# One Binder, One Kinase-Like Domain: Mutations at the Interface

The target is a histidine kinase-like ATPase domain protein from Leptospira.

Target sequence: MPFPLSRTELEKEVKTLFSNGLSGNVNDFYSWVFMETQRKFKDHPNTTLEGITSLLDDLIKDGIITTNPIDPREYLLPDTSPIIRKMGTSEQFVILGALSYNPMQYVRARLDYFLKRNGIQEELRMDLCIATVEAVENAAKYGDGGGVEVNFQIDKHKTFSIEMINTVKDFNLEDDIQRGKFSSTATLMRGMMVMQKLFDSVDLEISDNRKQAILKATRKLT

Starting binder sequence: MRSRFLREYRVFRRDVVAILRRFRRRNPDSPLDLDFLDDVDVDTDDIDELLEFQDRVASLDFDEELAADIAAAVKRFFRRMGLDDR

Backbone model:
């Protein structure tokens, strides 16, 4: 049987997503609620898109969230919201790396919010988000769909660092490199080159003991 | 220093260039557009040149023989990176 979330529990989960900097449409929040429930309880909530839409509308009426004036389907946390939390120079979280949970947008939104709350200018935030999306896409495509640990940090010397840790799946390269399929392999290589271009340092380590991939990247914020 | 990824990618890039040049010599009637190989600097450190090379190779429509040679080079690269399956 599905694990039920009460309206109060659902509201708490959605508010937490916003206070962490997530923004997106109804489908994004639906996917992220499912991801959080699956991650926490190994099950999914008895929640519908209609239920998420109703909750988001109520949060707007209560002045907790708003929509993007340029794209009214995007829900976001306004600067005046009562649920804004303190943001330090370090953030750690875990997502699930399955593409169905929209992990690229999840990490992109959290990173952009983290950098913005730390006073980083838009052009630099866009660069770091572009590079990080490539890393998340690789973790999703070549990971086992399980936990992806993400760490953001800005140190006292104004160096940004990201660390991503996930389990690499067993896969068959011959199946991926059939005629015409080189493009999926090229996506991995291309993503890593984009990281190298936009970060000052990028290291990828693979641990044979656990088949764990550890990506570390740093960039001076000037 | 140079990252492990860039170091191993350069080995892969040299493998692919050699494969494609051999294919061109053996198959002068092939419709594949391999003229870009004339301008390739195999020793480049320029990431934009690496990206351009990657995009050009990814756009090629490999026949079965060429695909097998490229697959072998990719498998060697993944093995060097520790990503190889058994």
């Amino acid at each position: 049987m599905p694990f039920p979330l009460s309206r109060t529990e659902l509201e708490k989960e959605v508010k937490t997503l916003f206070s962490n900097g997530l923004s997106g449409n109804v489908n994004d929040f639906y996917s992220w609620v499912f991801m959080e429930t699956q991650r926490k309880f190994k099950d999914h909530p008895n929640t519908t898109l209609e239920g998420i839409t109703s909750l988001l509308d109520d949060l707007i009426k209560d002045g907790i969230i708003t929509t993007n004036p340029i794209d009214p389907r995007e829900y976001l946390l306004p600067d005046t919201s009562p649920i804004i939390r303190k943001m330090g120079t370090s953030e750690q979280f875990v997502i699930l790396g399955a593409l169905s949970y929209n992990p690229m947008q999840y990490v992109r939104a959290r990173l952009d919010y983290f950098l913005k709350r730390n006073g980083i200018q838009e052009e630099l935030r866009m660069d770091l988000c572009i590079a990080t999306v490539e890393a998340v896409e690789n973790a999703a495509k070549y990971g086992d769909g399980g936990g992806v640990e993400v760490n953001f940090q800005i140190d006292k010397h104004k160096t940004f660092s990201i660390e991503m840790i996930n389990t690499v799946k067993d896969f068959n390269l011959e199946d991926d490199i059939q005629r015409g399929k080189f493009s999926s392999t090229a996506t991995l290589m291309r993503g890593m080159m984009v990281m190298q271009k936009l970060f000052d340092s990028v290291d990828l380590e693979i641990s044979d003991n656990r088949k764990q991939a550890i990506l570390k990247a740093t960039r001076k914020l000037t | 220093m140079r990252s492990r990824f860039l170091r191993e990618y350069r080995v892969f890039r040299r493998d692919v260039v050699a494969i494609l040049r051999r294919f061109r010599r053996r198959n002068p009637d092939s419709p594949l557009d391999l003229d870009f190989l004339d301008d390739v600097d195999v020793d480049t450190d320029d990431i934009d040149e690496l990206l351009e090379f990657q995009d050009r190779v990814a756009s090629l429509d490999f026949d079965e023989e060429l695909a097998a040679d490229i697959a072998a080079a990719v498998k060697r690269f993944f093995r060097r990176m520790g990503l190889d399956d058994r």

Every gain, loss or neutral result below is a computational estimate, as are the structures; nothing here was measured.

## F5L and L51Y

Does the F5L and L51Y variant weaken or strengthen the association of the binder with the target? The parent is the starting design. Its F5, on helix 1, lies against the target's M189, M192 and M193, while L51, on helix 3, lies against the target's R190 and M193.

It is predicted to weaken it, by a large margin, so the parent stays. Neither new side chain settles into a reliable position in the model. Leucine lacks the aromatic ring of phenylalanine, and tyrosine is bulkier than leucine, so both fits may suffer. The trial cannot say which matters more.

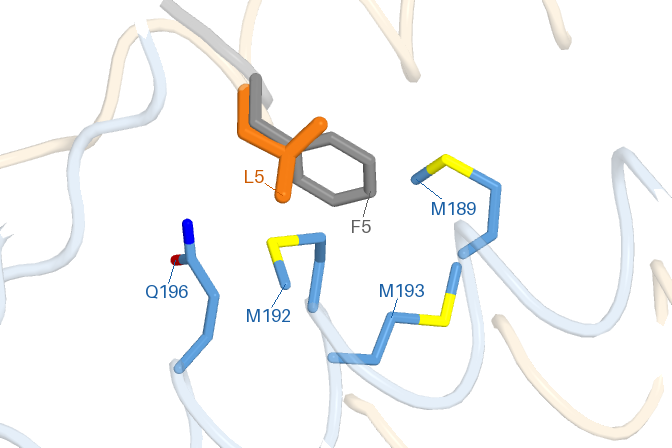
Close-up of F5L, with the old side chain gray, the new one orange, and the target's M189, M192, M193 and Q196 blue. Throughout, dashed lines are the polar contacts of just the one model drawn; the discussion ignores those that don't recur across predictions.

## A71T

I would appreciate it if you could let me know whether the A71T substitution tends to improve or spoil binding to the target. A71 sits on helix 4 of the binder, where its small methyl group meets the target's I177.

It seems to do neither, by prediction, and the parent is kept. T71 holds on to I177 and adds a contact with the target's E174, while the binder's V74 gains one with L173. Threonine is only slightly larger than alanine, which probably explains why it is tolerated; the extra contacts bring no visible benefit.

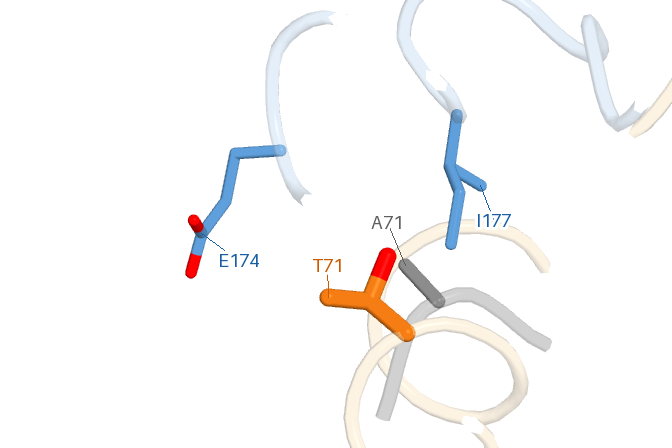
Close-up of A71T beside the target's E174 and I177.

## F12M

Does F12M hurt the binder's binding? F12, on helix 1, presses its ring against the target's F182 and M189.

Yes, it is predicted to hurt binding, and the parent stands. The model finds no dependable placement for M12. Methionine is also hydrophobic, but it is flexible and has no ring, so it is likely a poorer partner for the aromatic F182.

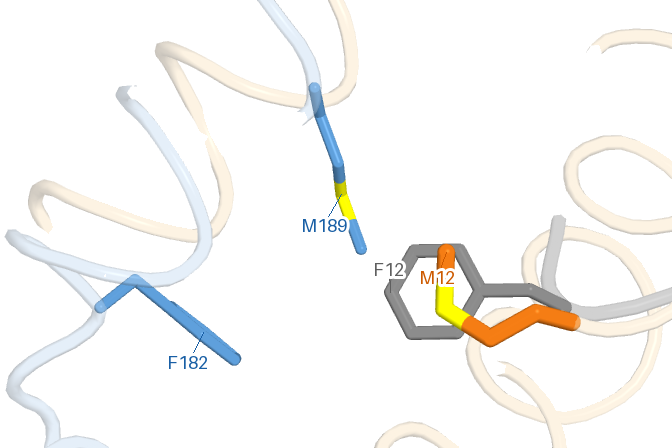
Close-up of F12M beside the target's F182 and M189.

## F5W and F78M

Compare the F5W and F78M variant with the parent: which is predicted to bind the target more tightly? F5 covers the target's M189, M192 and M193. F78, on helix 4, touches the target's F171, L173, T185 and L188.

Neither; they look equivalent, and the parent is retained. W5 keeps M192 and M193, reaches V202 and Q196, and hydrogen-bonds to Q196. M78 keeps only F171. One reading is that the larger aromatic at position 5 makes up for what is lost at 78, but the pair was not separated.

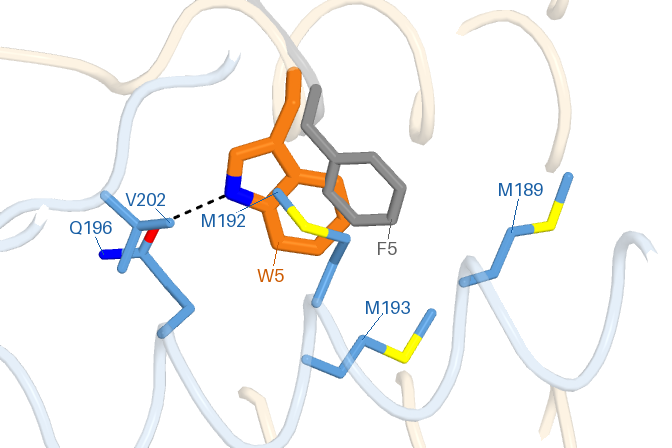
Close-up of F5W beside the target's M189, M192, M193, Q196 and V202.

## I70P

Does I70P reduce the binder's affinity for the target? I70 is on helix 4, with its greasy side chain against the target's F182.

Yes, predicted affinity seems to decrease, and the parent remains. P70 has no trustworthy position in the model. Proline cannot provide the backbone hydrogen bond that a helix normally uses, so it probably disturbs helix 4 as well as removing the isoleucine.

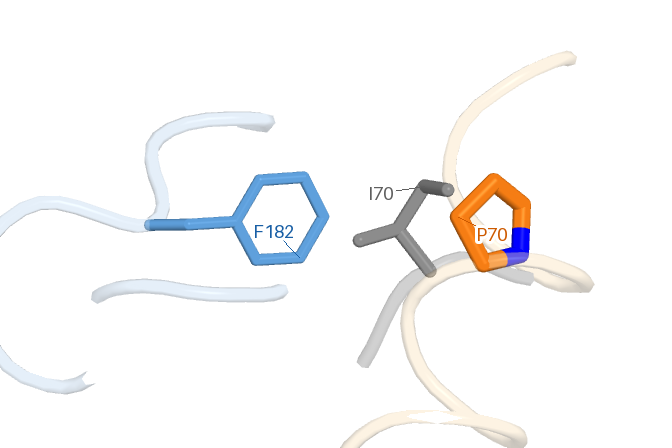
Close-up of I70P beside the target's F182.

## D63N

When you have a moment, I would like to know how the D63N variant compares with the parent in its affinity for the target. D63 lies in a binder loop and makes only a marginal approach to the target's R179.

It is predicted to match the parent closely, so the parent does not change. N63 has no lasting contact with the target, though elsewhere the binder's Q54 gains F182 and V74 gains L173. The mutation removes a negative charge near an arginine, and the flat result suggests that this charge was doing little.

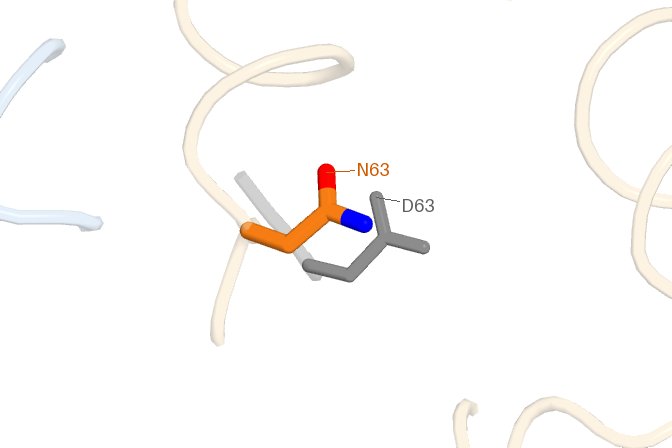
Close-up of D63N, where no target residue is close enough to be drawn.

## L83H

Does the L83H variant weaken or strengthen the association of the binder with the target? L83, in the loop after helix 4, nestles against the target's V168 and I206.

The prediction is that it weakens it, and the parent is kept. H83 makes only slight contact with I206 and none with V168. Contacts also disappear at F5, V74 and F78, although S3 now hydrogen-bonds to the backbone of V202. Histidine is polar, which likely suits these two aliphatic target residues less well than leucine does.

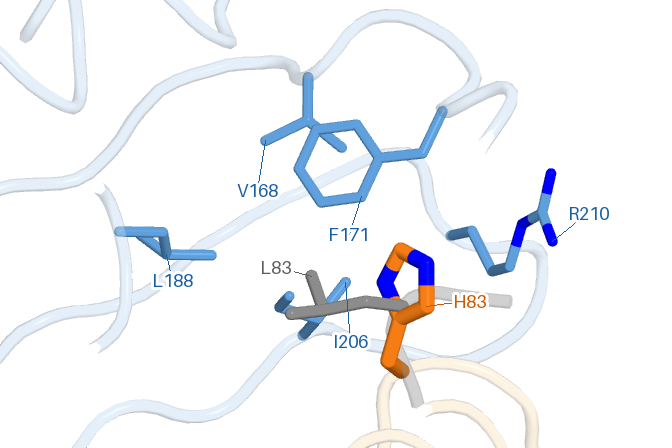
Close-up of L83H beside the target's V168, F171, L188, I206 and R210.

## D48E

I would appreciate it if you could let me know whether the D48E substitution tends to improve or spoil binding to the target. D48, on helix 3, forms a salt bridge with the target's K197.

It is predicted to spoil it, and the parent holds its place. E48 has the same charge and still pairs with K197, so charge alone does not account for the result. Glutamate is longer, and the neighboring I47 loses its contact with M193; the extra length may cost some of the local fit.

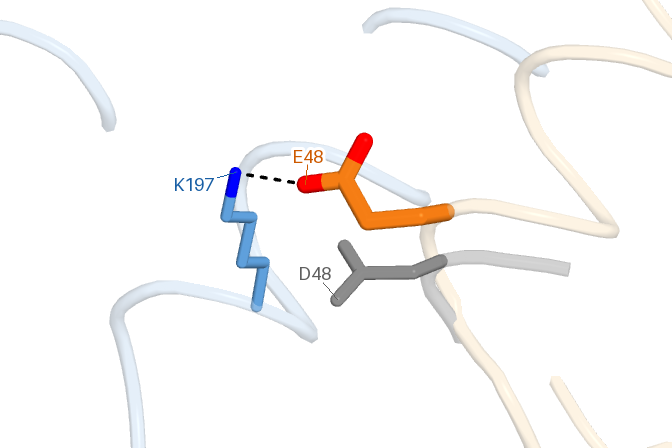
Close-up of D48E beside the target's K197.

## Y9M

Does Y9M hurt the binder's binding? Y9, on helix 1, sets its aromatic ring against the target's M189 and M193.

Yes, it is predicted to hurt binding badly, and the parent stays. The model cannot place M9 with any confidence. Methionine gives up both the broad ring and the hydroxyl group of tyrosine. Since the recorded contacts are with two methionines, the missing ring is the likelier cause.

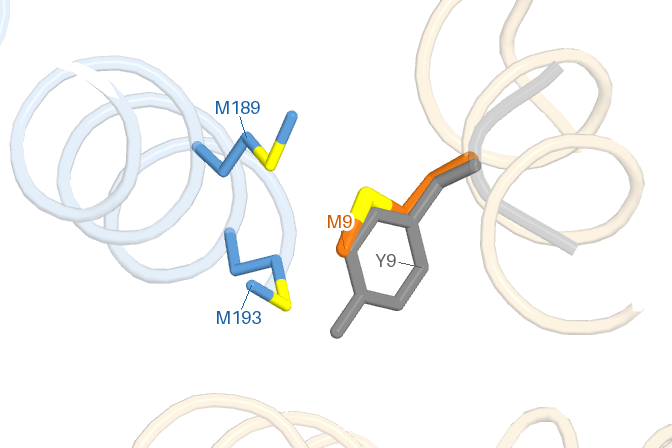
Close-up of Y9M beside the target's M189 and M193.

## D55P and E64R

Compare the D55P and E64R variant with the parent: which is predicted to bind the target more tightly? D55, on helix 3, forms a salt bridge with the target's R190. E64, at helix 4, comes only loosely near the target's R179.

The parent does, by a wide margin, and it is carried on. Neither replacement has a reliable position. D55P removes a negative charge facing an arginine and puts proline in a helix, while E64R places positive charge near another arginine. All of these are plausible harms, and the trial does not divide the blame.

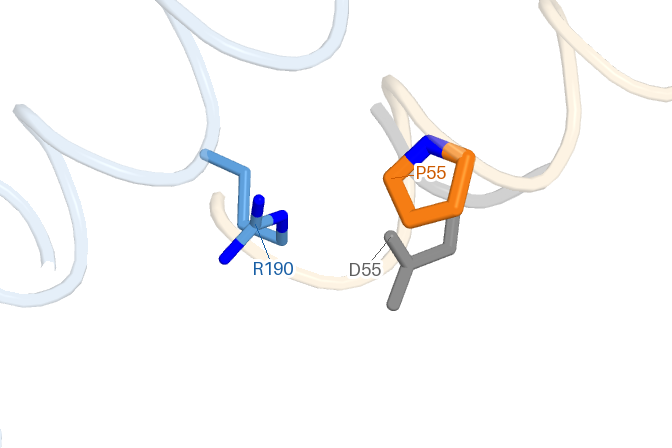
Close-up of D55P beside the target's R190.

## S3D and Q54E

Does the S3D and Q54E pair reduce the binder's affinity for the target? S3, near the start of the chain, hydrogen-bonds to the target's Q196. Q54, on helix 3, rests against the target's A186, M189 and M193.

Yes, predicted affinity seems to decrease, and the parent is unchanged. Neither new side chain is placed with confidence. Both mutations add a negative charge, and at position 54 that charge would face largely hydrophobic target residues, a likely mismatch. How much each contributes remains open.

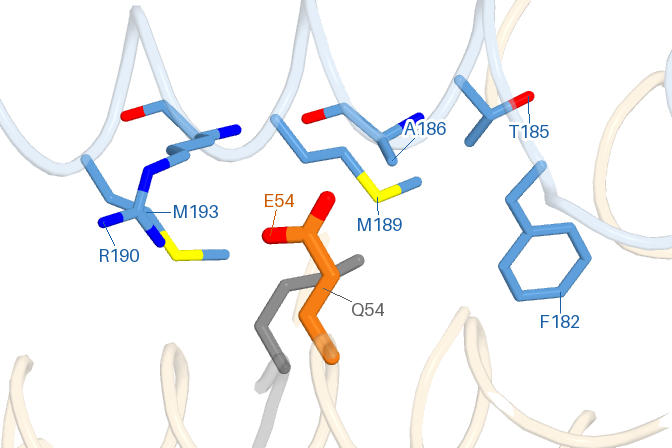
Close-up of Q54E beside the target's F182, T185, A186, M189, R190 and M193.

## Q54N

When you have a moment, I would like to know how the Q54N variant compares with the parent in its affinity for the target. Here Q54, with its contacts to the target's A186, M189 and M193, is changed alone.

It is predicted to outperform the parent, so Q54N is carried forward and becomes part of the new parent. The side chain of N54 hydrogen-bonds to the backbone of A186 and still touches A186 and M193, though it gives up M189. Asparagine keeps the amide on a shorter side chain, which may favor that hydrogen bond. Elsewhere, A67 gains I177, while I70 loses F182 and F78 loses F171.

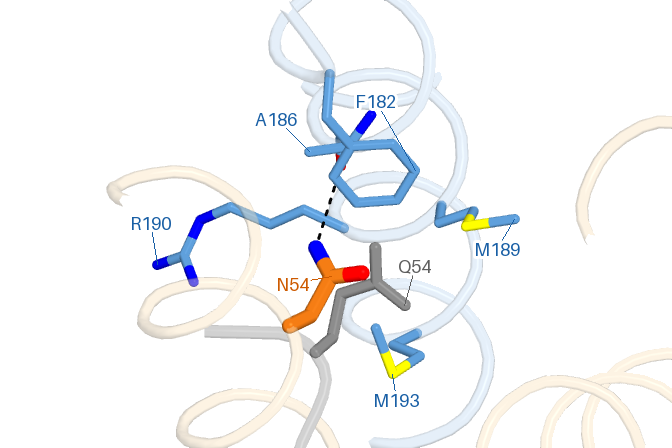
Close-up of Q54N beside the target's F182, A186, M189, R190 and M193.

## D85E

Does the D85E variant weaken or strengthen the association of the binder with the target? D85, near the end of the chain, forms a salt bridge with the target's K211 but also sits close to D170, which carries the same charge.

It is predicted to do neither, and the N54 parent stays. E85 loses K211 and only grazes D170, F171 and N172, while F78 regains F171. Losing the salt bridge without an evident penalty suggests that it contributes little here.

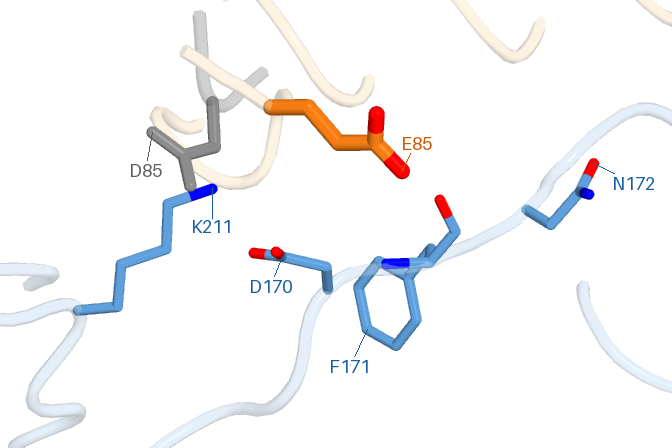
Close-up of D85E beside the target's D170, F171, N172 and K211.

## L6T and V74I

I would appreciate it if you could let me know whether the L6T and V74I substitutions together tend to improve or spoil binding to the target. L6, on helix 1, touches the target's Q196. V74, on helix 4, meets the target's I177, F182 and T185.

They are predicted to spoil it, and the parent is kept. I74 retains its contacts and adds L173 and M189, but T6 hardly meets Q196, and contacts made by I47, A67 and D85 are lost. Threonine is smaller and more polar than leucine, so L6T is a possible culprit, though the pair leaves this unproven.

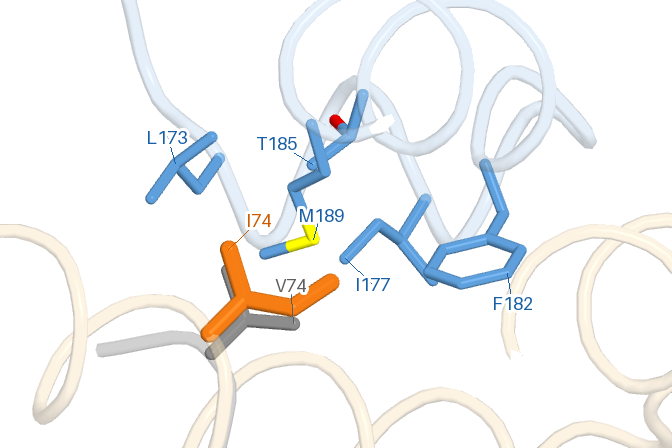
Close-up of V74I beside the target's L173, I177, F182, T185 and M189.

## L51V and N54Y

Does the L51V and N54Y pair hurt the binder's binding? L51 lies against the target's R190 and M193. N54 hydrogen-bonds to the backbone of A186 and touches A186 and M193.

Yes, the predicted harm is large, and the parent remains. Neither V51 nor Y54 finds a dependable position. Valine is smaller than leucine, and tyrosine is far bulkier than asparagine and lacks its amide, so lost fit at either site could be responsible.

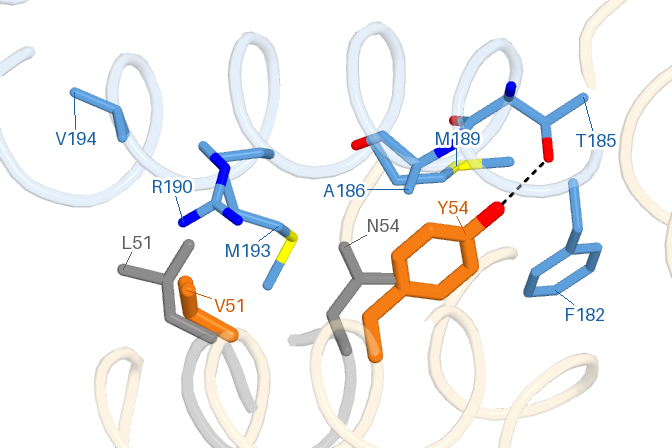
Close-up of N54Y and L51V beside the target's F182, T185, A186, M189, R190, M193 and V194.

## F5S and A67M

Compare the F5S and A67M variant with the parent: which is predicted to bind the target more tightly? F5 covers the target's M189, M192 and M193, and A67, on helix 4, touches the target's I177.

The parent does, and it is kept. M67 spreads over D176, I177, G180 and K181, and the binder's D61 gains a salt bridge with K181. S5, however, has only faint contact with M189 and M192. Serine is small and polar, so the loss at position 5 probably outweighs the gains, although the two mutations were not tested apart.

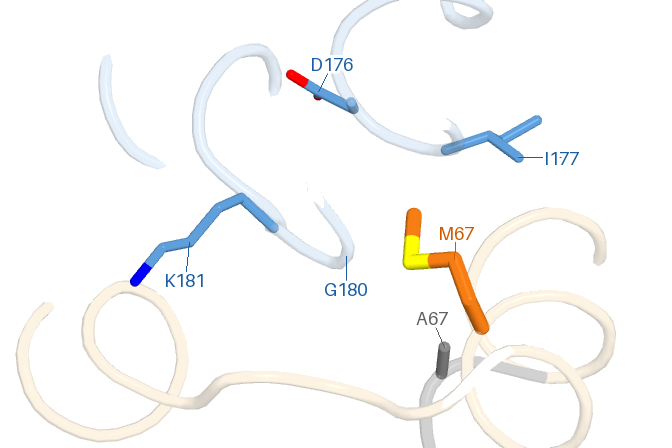
Close-up of A67M beside the target's D176, I177, G180 and K181.

## I47P

Does I47P reduce the binder's affinity for the target? I47, on helix 3, touches the target's M193, Q196 and K197.

Yes, predicted affinity seems to drop sharply, and the parent stays. P47 keeps only K197, and F5 loses M193. New contacts from S3, R4 and L50 do not rescue the design. As a poor fit for helices, proline may disturb helix 3 besides shrinking this contact.

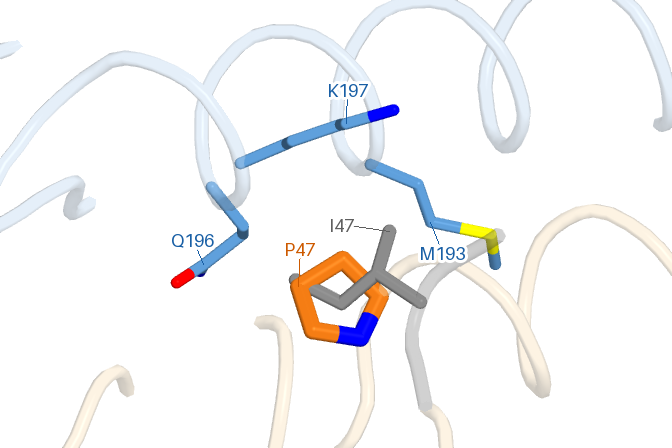
Close-up of I47P beside the target's M193, Q196 and K197.

## V57Y and D84N

When you have a moment, I would like to know how the V57Y and D84N variant compares with the parent in its affinity for the target. V57, on helix 3, touches the target's F182. D84, in the final loop, has no lasting contact.

It is predicted to outperform the parent by a large margin, so both mutations are carried forward. Y57 meets F182 and A186, and the backbone of N84 hydrogen-bonds with the backbone of F171. D61 also gains a salt bridge with K181, and the backbone of S59 a hydrogen bond to K181. Tyrosine offers a larger, aromatic surface to F182, a likely benefit, but the pair shares the credit.

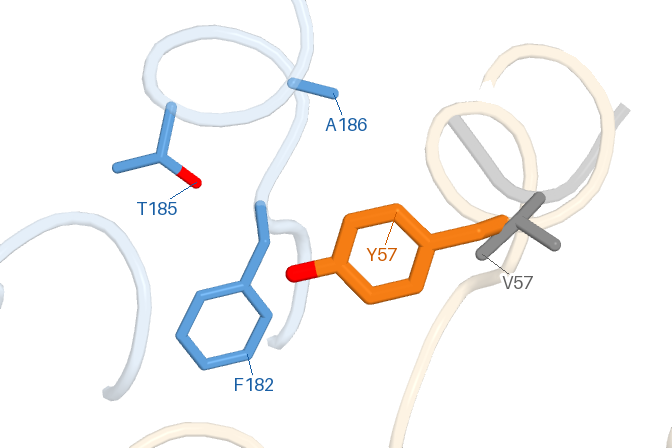
Close-up of V57Y beside the target's F182, T185 and A186.

## The best design

The overall best is this last parent, the starting design plus Q54N, V57Y and D84N. It is predicted to bind far better than the start.

Final binder sequence: MRSRFLREYRVFRRDVVAILRRFRRRNPDSPLDLDFLDDVDVDTDDIDELLEFNDRYASLDFDEELAADIAAAVKRFFRRMGLNDR

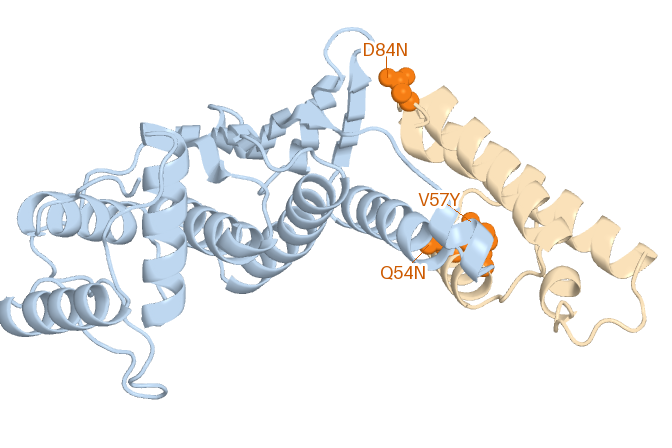
The whole final complex, with the target pale blue, the binder pale orange, and the side chains that differ from the start shown as orange spheres.

## What this target wants from a binder

The predictions favor a greasy, largely aromatic face on helix 1. Y9 and F12 meet the target's M189, and replacing either with methionine alone is costly. Position 5 also appears to want a large aromatic: tryptophan holds level in a pair, while leucine and serine appear only in pairs that fall.

Helix 3 needs a closer fit. I47 should stay hydrophobic, and D48 is best left as aspartate opposite K197, since even glutamate loses ground. Position 54 favors asparagine's short amide; glutamate and tyrosine both appear in losing pairs. L51 and D55 look worth keeping, but their evidence comes only from paired mutations. Tyrosine at 57 is promising against F182, with its credit shared with D84N.

On helix 4, I70 supports the contact with F182, while position 71 accepts either alanine or threonine. In the loop that follows, L83 should stay hydrophobic against V168 and I206. D63 and D85 tolerate conservative changes.

What to avoid, on these predictions, is proline within the helices, polar replacements where the target is greasy, and the assumption that more contacts mean tighter binding: several variants gain contacts and still fall behind.